Engineer: The target is a diacylglycerol kinase from Bacillales, possibly just one domain, and the binder is a 77-residue minibinder.

Target sequence: MKPVILFIAASLDGYIADEKGNIDWLTKAEGKGDNGYDEMYRRVDTVIMGRKTYEHVLLLMEFFPYSGKDCYVFSTSRTGSDRHVSFVQGDVAEWIQNKQQESGSGIWIVGGTDIIAPLLEAEMIDEYIITFTPDLLGHGTPLFKPRAGQPKRLYLHEVKALGELAQLHYKRSDGLERH

Starting binder: MSEEKKEALIKLTKEIQRELKKRGYKVFSTDYPEEVVEEIIRASKYSKYLTEDEIRFLARPFRNAGLFQIFQQALFN

Structure prediction before any mutation:
Amino acid sequence: MKPVILFIAASLDGYIADEKGNIDWLTKAEGKGDNGYDEMYRRVDTVIMGRKTYEHVLLLMEFFPYSGKDCYVFSTSRTGSDRHVSFVQGDVAEWIQNKQQESGSGIWIVGGTDIIAPLLEAEMIDEYIITFTPDLLGHGTPLFKPRAGQPKRLYLHEVKALGELAQLHYKRSDGLERH
Amino acid sequence: MSEEKKEALIKLTKEIQRELKKRGYKVFSTDYPEEVVEEIIRASKYSKYLTEDEIRFLARPFRNAGLFQIFQQALFN
Repeated sequence: MKPVILFIAASLDGYIADEKGNIDWLTKAEGKGDNGYDEMYRRVDTVIMGRKTYEHVLLLMEFFPYSGKDCYVFSTSRTGSDRHVSFVQGDVAEWIQNKQQESGSGIWIVGGTDIIAPLLEAEMIDEYIITFTPDLLGHGTPLFKPRAGQPKRLYLHEVKALGELAQLHYKRSDGLERH
Repeated sequence: MSEEKKEALIKLTKEIQRELKKRGYKVFSTDYPEEVVEEIIRASKYSKYLTEDEIRFLARPFRNAGLFQIFQQALFN
């Protein structure tokens, strides 16, 4: 079954954006070493993102960064495909569940919160590779929104110190869904 | 941050990519020389909007790919 991988950075207190557009917390954090991006990217054949994230990628990237992967963008209004991605509608957790039954390698969740939040709720994220900056923002866009229900336990796989950054690699289970 | 600085950061990010490709580097690799990217940034007309911390951050965008995605998110909310 294809692993669903979240690879992202956040403040120590769990925010992925300062809603006021302040980036000092990102630009002042001195990272060192290998954060594992290239290894993670080799482990996936599928990349998914929300519509707003796709628009931001197009605004910042002169060249599409995920060429060579199967890319899907969740949108309520767009259908078909363009040169870079296929547009999909509907429940992202249900789509991922069907996609995981295909042969191949992993699925990388680029973001945003519209994709991350429902997958968290549905327990569809298999690996959490999160790089923490040394900042307490106190406010912003949370990586993990408050939710109802039972606490969810994860399994520690690896910890890396990357200069001023700390990376935690957690897995959802010990492989209970053997196949 | 001002809208002028935000626009400068967007345009500079694209300029870095074009210059790396023009010079024969892989644009989305974590192995290109930081000194080359820093040189590109400092030669750009957009560098006047940046602090030294911001220059160092942008020189490393793909080495710190997770931070780059957060930078994207912070920039656009």

Where does it sit?

Analyst: Across the target's helices around Leu26 and Leu60, their neighbouring loops, and strand residues including Ala9 and Trp108. All structures and outcomes here come from prediction, not measurement.

Engineer: What happens with Leu9Val/Glu54Arg/Gln73Ala in the binder?

Analyst: The modelled interface deteriorates sharply, so the start remains the working design. Arg54 turns a like-charge encounter with target Asp24 into a salt bridge, but the binder shifts and loses contacts with target Ile23, Lys28 and Tyr37. The other mutated positions had only marginal contacts.

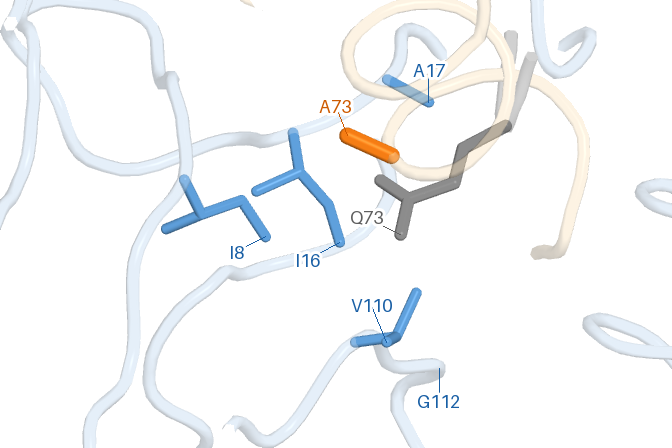
Gln73Ala near target Ile16, Ala17 and Val110, with the old side chain gray, the new orange and target residues blue. The close-ups each come from a single predicted structure, whose polar contacts are dashed; the text counts only contacts that most of the models share.

Engineer: And Lys21Arg/Glu38Lys?

Analyst: It comes out ahead in the prediction and becomes the working design. Arg21 lies against target Phe63, as lysine did, and position 38 stays off the interface. Binder Phe68 and Phe71 gain contact with target Leu60, which may help, though neither mutation clearly explains it.

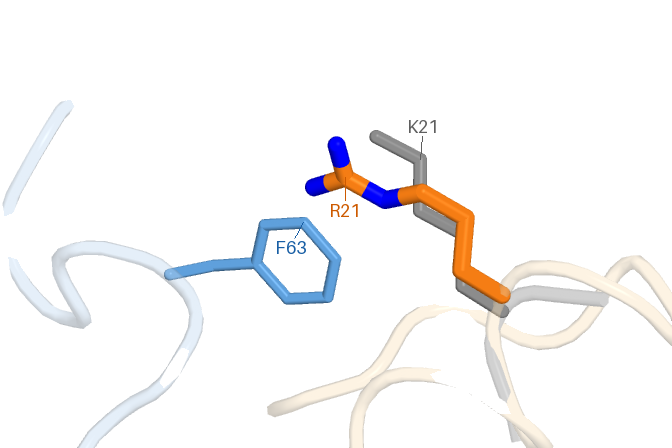
Lys21Arg beside target Phe63.

Engineer: How about Thr30Ser/Phe76Leu?

Analyst: This variant underperforms in silico. The pose moves, and Ser30 lacks threonine's hydrogen bond to target Asp38. Leu76 gains a backbone hydrogen bond to target His56 but no longer reaches Leu59.

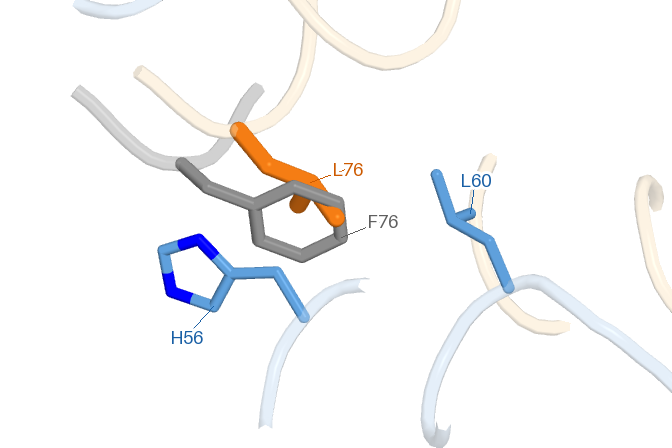
Phe76Leu near target His56 and Leu60, with the old binder laid onto the new pose.

Engineer: What does Glu54Leu/Phe71Leu/Phe76Met do?

Analyst: The modelled interface deteriorates. Leu54 removes the like charge near target Asp24, but Leu71 loses target Leu60, and Met76 loses both Leu59 and Leu60. The broad aromatic rings probably cover these leucines better.

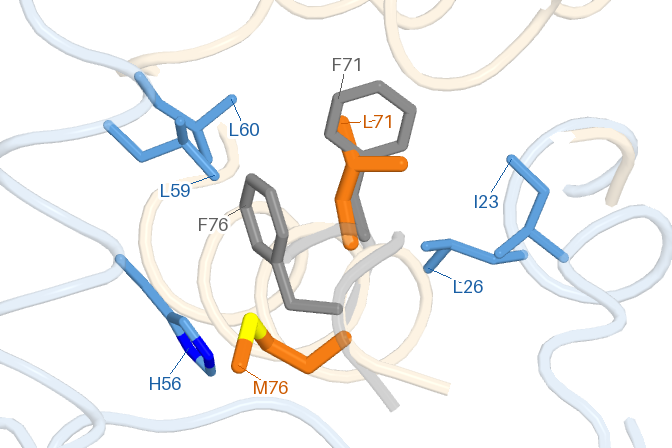
Phe76Met and Phe71Leu with target Ile23, His56, Leu59 and Leu60.

Engineer: And Lys14Ala/Arg18Lys/Phe76Val?

Analyst: It comes out behind in the prediction. Ala14 is too short to reproduce lysine's hydrogen bond to the target's Leu59 backbone. Lys18 keeps its charge but loses the salt bridge to target Glu62, while Val76 retains only target His56.

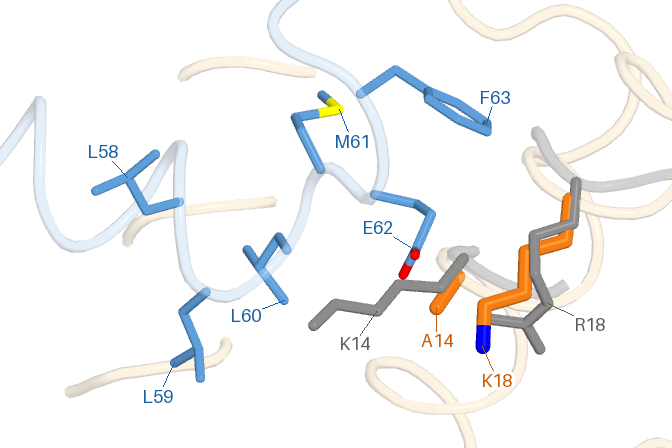
Lys14Ala and Arg18Lys along target Leu59 to Glu62.

Engineer: What about Arg56Ala/Arg60Phe/Phe68Met?

Analyst: That underperforms in silico. Both arginines formed salt bridges with target Glu30, which neither replacement can do. Phe60 finds target Gly31, Lys32 and Leu165 instead, apparently without compensating, and Met68 lets go of target Leu60.

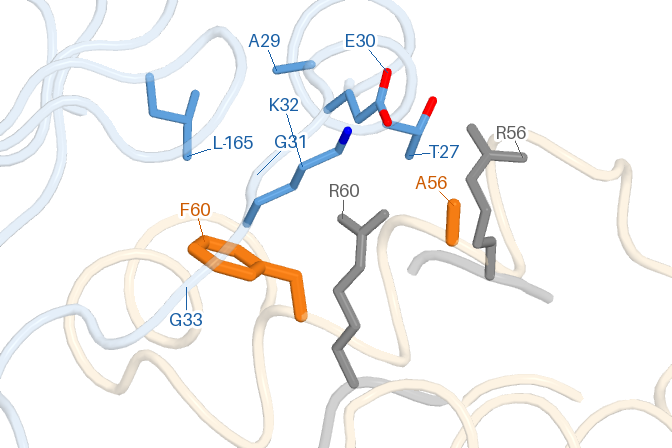
Arg60Phe and Arg56Ala around target Glu30, Lys32 and Leu165.

Engineer: How does Glu54Leu/Leu67Phe/Ile70His fare?

Analyst: It falls behind in the prediction. His70 keeps isoleucine's neighbours and hydrogen-bonds to the target's Ala9 backbone, but burying a polar ring beside target Trp25 and Leu26 may be costly. Phe67 trades target Leu26 for Thr131, and Leu54 only grazes the target.

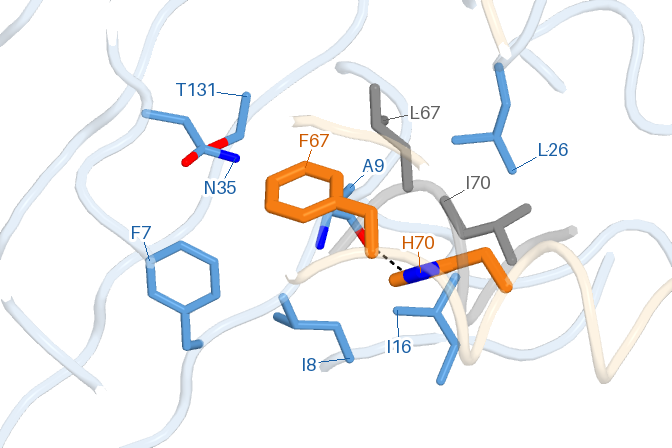
Ile70His and Leu67Phe near target Ala9, Leu26 and Thr131.

Engineer: And Leu9His/Phe28Ile/Ala74Gly?

Analyst: The modelled interface deteriorates badly. In a shifted pose, Ile28 leaves target Phe63 and Phe64 for Tyr37 and Met61, and His9 makes no lasting contact. Gly74 loses target Gly21, and its flexibility could also loosen the binder's helix 4.

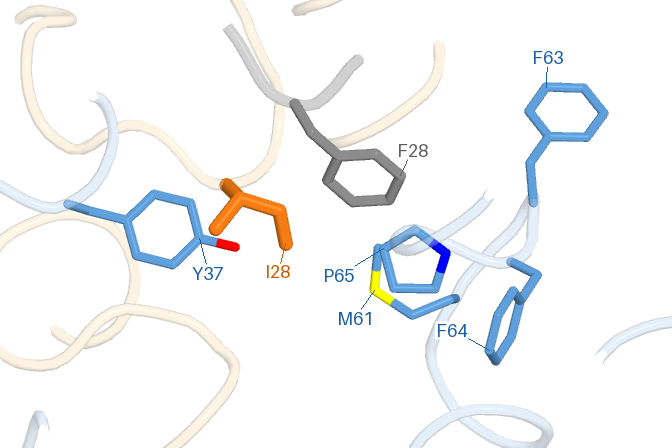
Phe28Ile among target Tyr37, Met61, Phe63 and Phe64.

Engineer: What comes of Gln17Ile/Phe57Leu?

Analyst: It lands far behind in the prediction, with no reliable placement, so its contacts are unknown. Gln17 hydrogen-bonded to the target backbone at Glu62 and Phe63, which isoleucine's side chain cannot do. Phe57 covered target Leu26 and Thr27. Either change could be responsible.

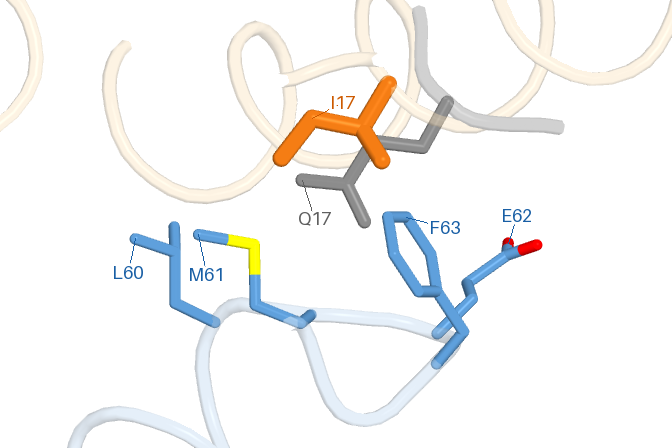
Gln17Ile with target Leu60 to Phe63.

Engineer: How about Thr13Ser/Pro61Ala/Gln69Arg?

Analyst: The modelled interface improves, making this the working design. As the pose adjusts, Ser13 hydrogen-bonds to the backbone of target Leu60, a residue threonine merely touched. Arg69 gives up a hydrogen bond to target Val110 and rests against Trp108, whose ring may suit its positive charge. Position 61 stays out of contact, and no mutation can be credited alone.

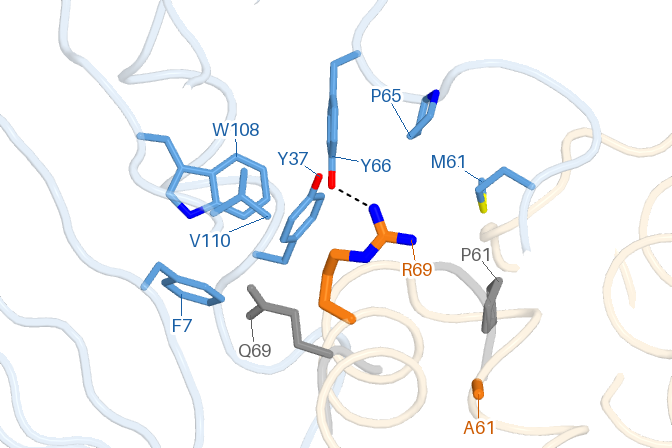
Gln69Arg and Pro61Ala with target Tyr37, Trp108 and Val110.

Engineer: And Val27Met/Phe68Ile?

Analyst: This variant underperforms heavily in silico. Phe68 lay against target Leu60 and Met61, whereas Ile68 holds neither. Met27 moves from target Phe63 to Met61, and the displaced binder loses Ser13's hydrogen bond. As with methionine at 68, losing the ring seems to leave a gap.

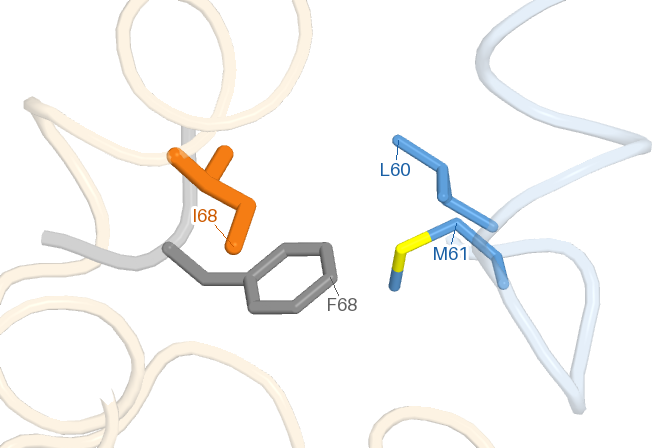
Phe68Ile beside target Leu60 and Met61.

Engineer: What does Gln73Thr/Leu75Asn give?

Analyst: A large deterioration of the modelled interface. In the working design, Gln73 hydrogen-bonds to the target backbone at Ala9 and Ile16, and the shorter threonine loses those bonds. The pose changes, with Asn75 leaving hydrophobic target Leu60 for Lys52 and Asp114.

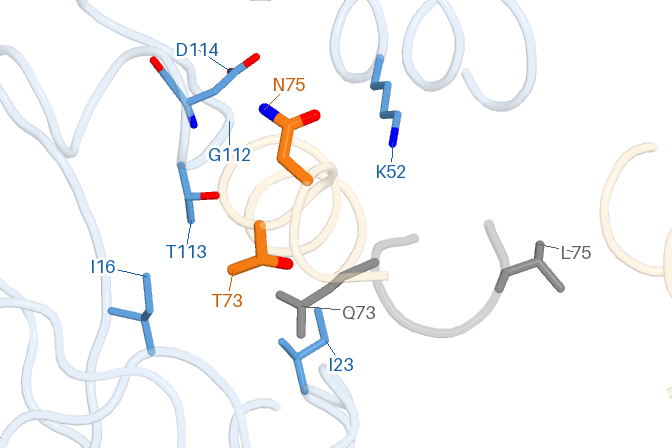
Gln73Thr and Leu75Asn near target Ile16, Lys52 and Asp114, with the old binder laid onto the new pose.

Engineer: And Glu7Lys/Pro33Ser?

Analyst: It outperforms the working design in silico and replaces it. Neither position steadily contacts the target, before or after, so any effect is probably indirect. Elsewhere, binder Asn64 gains a hydrogen bond to target Asn35, and binder Gly66 pairs its backbone with target Asp34.

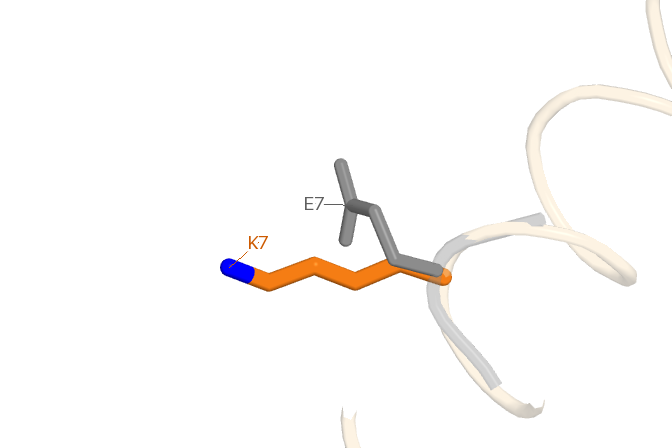
Glu7Lys, with no target residue close enough to draw.

Engineer: What about Lys14Glu/Arg18Ser/Arg69Tyr?

Analyst: It comes out far behind in the prediction. Glu14 loses lysine's hydrogen bond to the target's Leu58 backbone and brings negative charge near target Glu62, while Ser18 forfeits the salt bridge there. Tyr69 leaves target Tyr37 and Trp108 for Phe7 as the binder shifts.

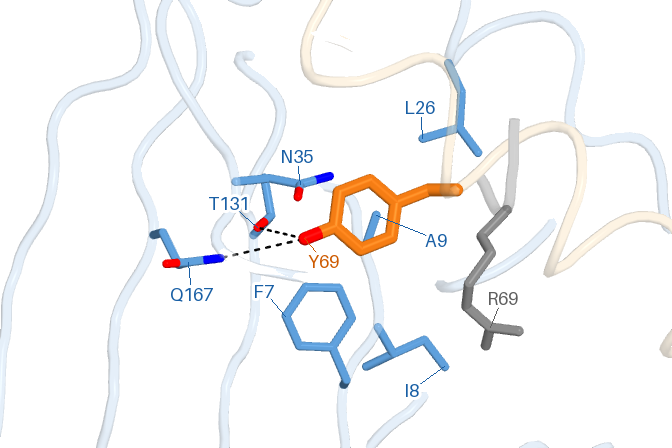
Arg69Tyr near target Phe7, Ile8 and Ala9.

Engineer: And Leu58Ile/Arg69His?

Analyst: The modelled interface deteriorates steeply, for reasons the local contacts leave unclear. Position 58 is off the interface, and His69 keeps target Tyr37 and Trp108 while adding Phe7. Arginine's charge may matter, and binder Asp53 also loses its salt bridge to target Lys28.

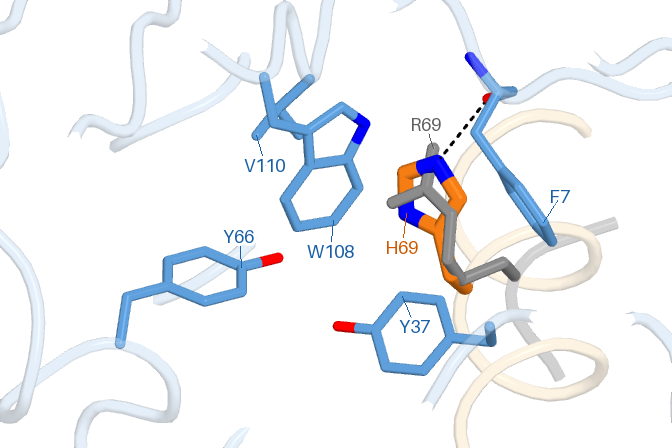
Arg69His among target Phe7, Tyr37 and Trp108.

Engineer: How does Asn64Tyr/Gln73Ser do?

Analyst: It underperforms by a wide margin in silico. Tyr64 stays near the target loop but lacks asparagine's hydrogen bonds to Gly33 and Asn35. Ser73 loses steady contact altogether, presumably too short to reach the target backbone.

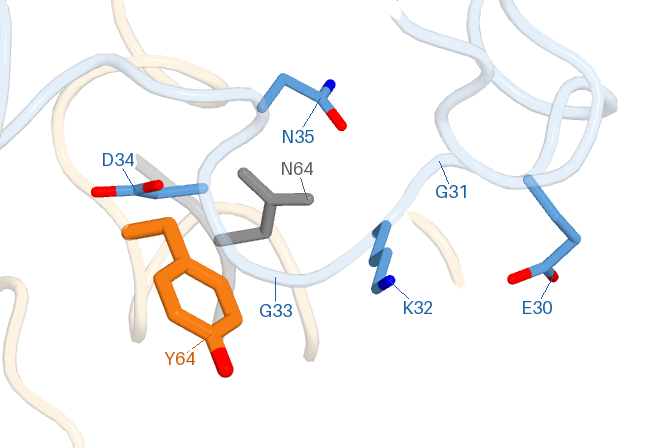
Asn64Tyr beside target Gly33, Asp34 and Asn35.

Engineer: And Asp53Thr/Arg63His?

Analyst: That trails far behind in the prediction. Neutral Thr53 still touches target Thr27 but cannot form the salt bridge with Lys28. Arg63 only brushed target Gly33, yet in this variant nearby binder Gly66 loses its backbone bond to target Asp34.

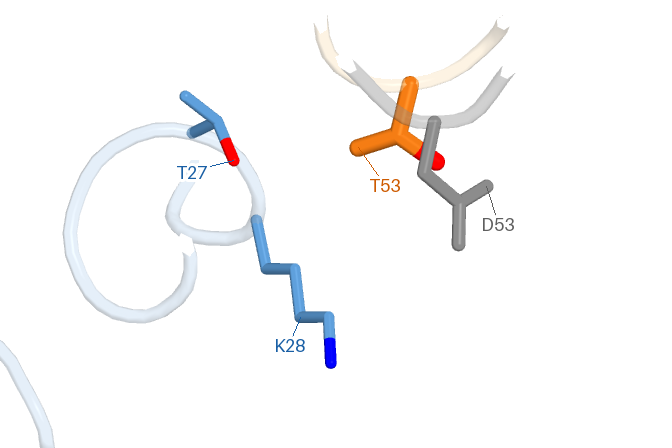
Asp53Thr beside target Thr27 and Lys28.

Engineer: What happens with Gln73Phe/Ala74Leu/Phe76Leu?

Analyst: The modelled interface deteriorates greatly. Leu74 sits more firmly against target Ile16, Trp25 and Leu26, and Leu76 keeps target His56 and Leu60. Phe73, however, retains only target Ile8 and has no amide for glutamine's hydrogen bonds, a plausible cost.

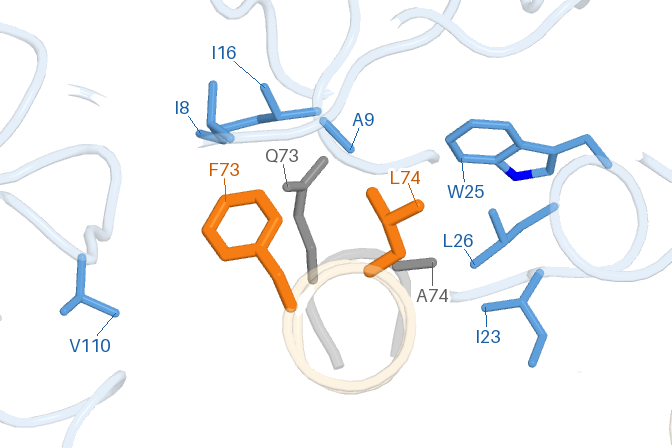
Gln73Phe and Ala74Leu among target Ile8, Ile16, Trp25 and Leu26.

Engineer: Which design is best overall?

Analyst: The one carrying Glu7Lys/Thr13Ser/Lys21Arg/Pro33Ser/Glu38Lys/Pro61Ala/Gln69Arg. It comes out far ahead of the start, with a confidently predicted interface.

Final binder: MSEEKKKALIKLSKEIQRELRKRGYKVFSTDYSEEVVKEIIRASKYSKYLTEDEIRFLARAFRNAGLFRIFQQALFN

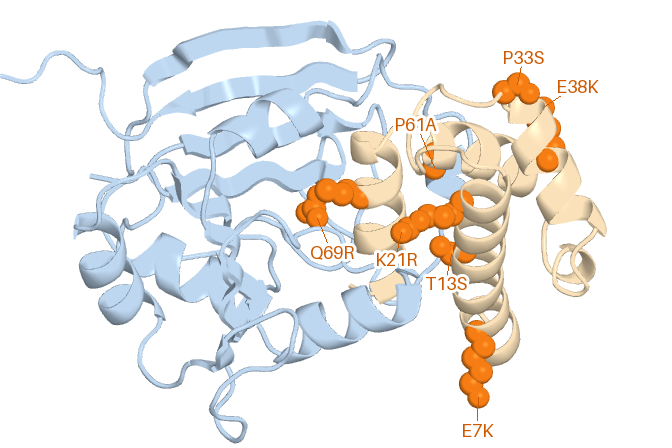
The final complex, with the target pale blue, the binder pale orange and side chains that differ from the start as orange spheres.

Engineer: So what does this target want from a binder?

Analyst: Mutations always came in groups, so single-position lessons are inferences. The predictions favor aromatic cover for the target's His56, Leu60 and Met61, supplied by binder Phe68, Phe71 and Phe76, with binder Phe57 and Ile70 providing hydrophobic contact around target Leu26.

They also favor polar side chains that reach the target's backbone: Ser13, Lys14 and Gln17 along target Leu58 to Glu62, Arg60 at target Thr27 and Ala29, Asn64 at target Gly33, and Gln73 at target Ala9 and Ile16. For charge, they prefer binder Arg18 opposite target Glu62, Asp53 opposite target Lys28, and Arg69 against target Tyr37 and Trp108.

They argue against shrinking those phenylalanines, placing an acid near target Glu62, or trading hydrogen bonds for bulk. Every variant replacing Gln73, whether with something smaller or larger, falls far behind in the prediction.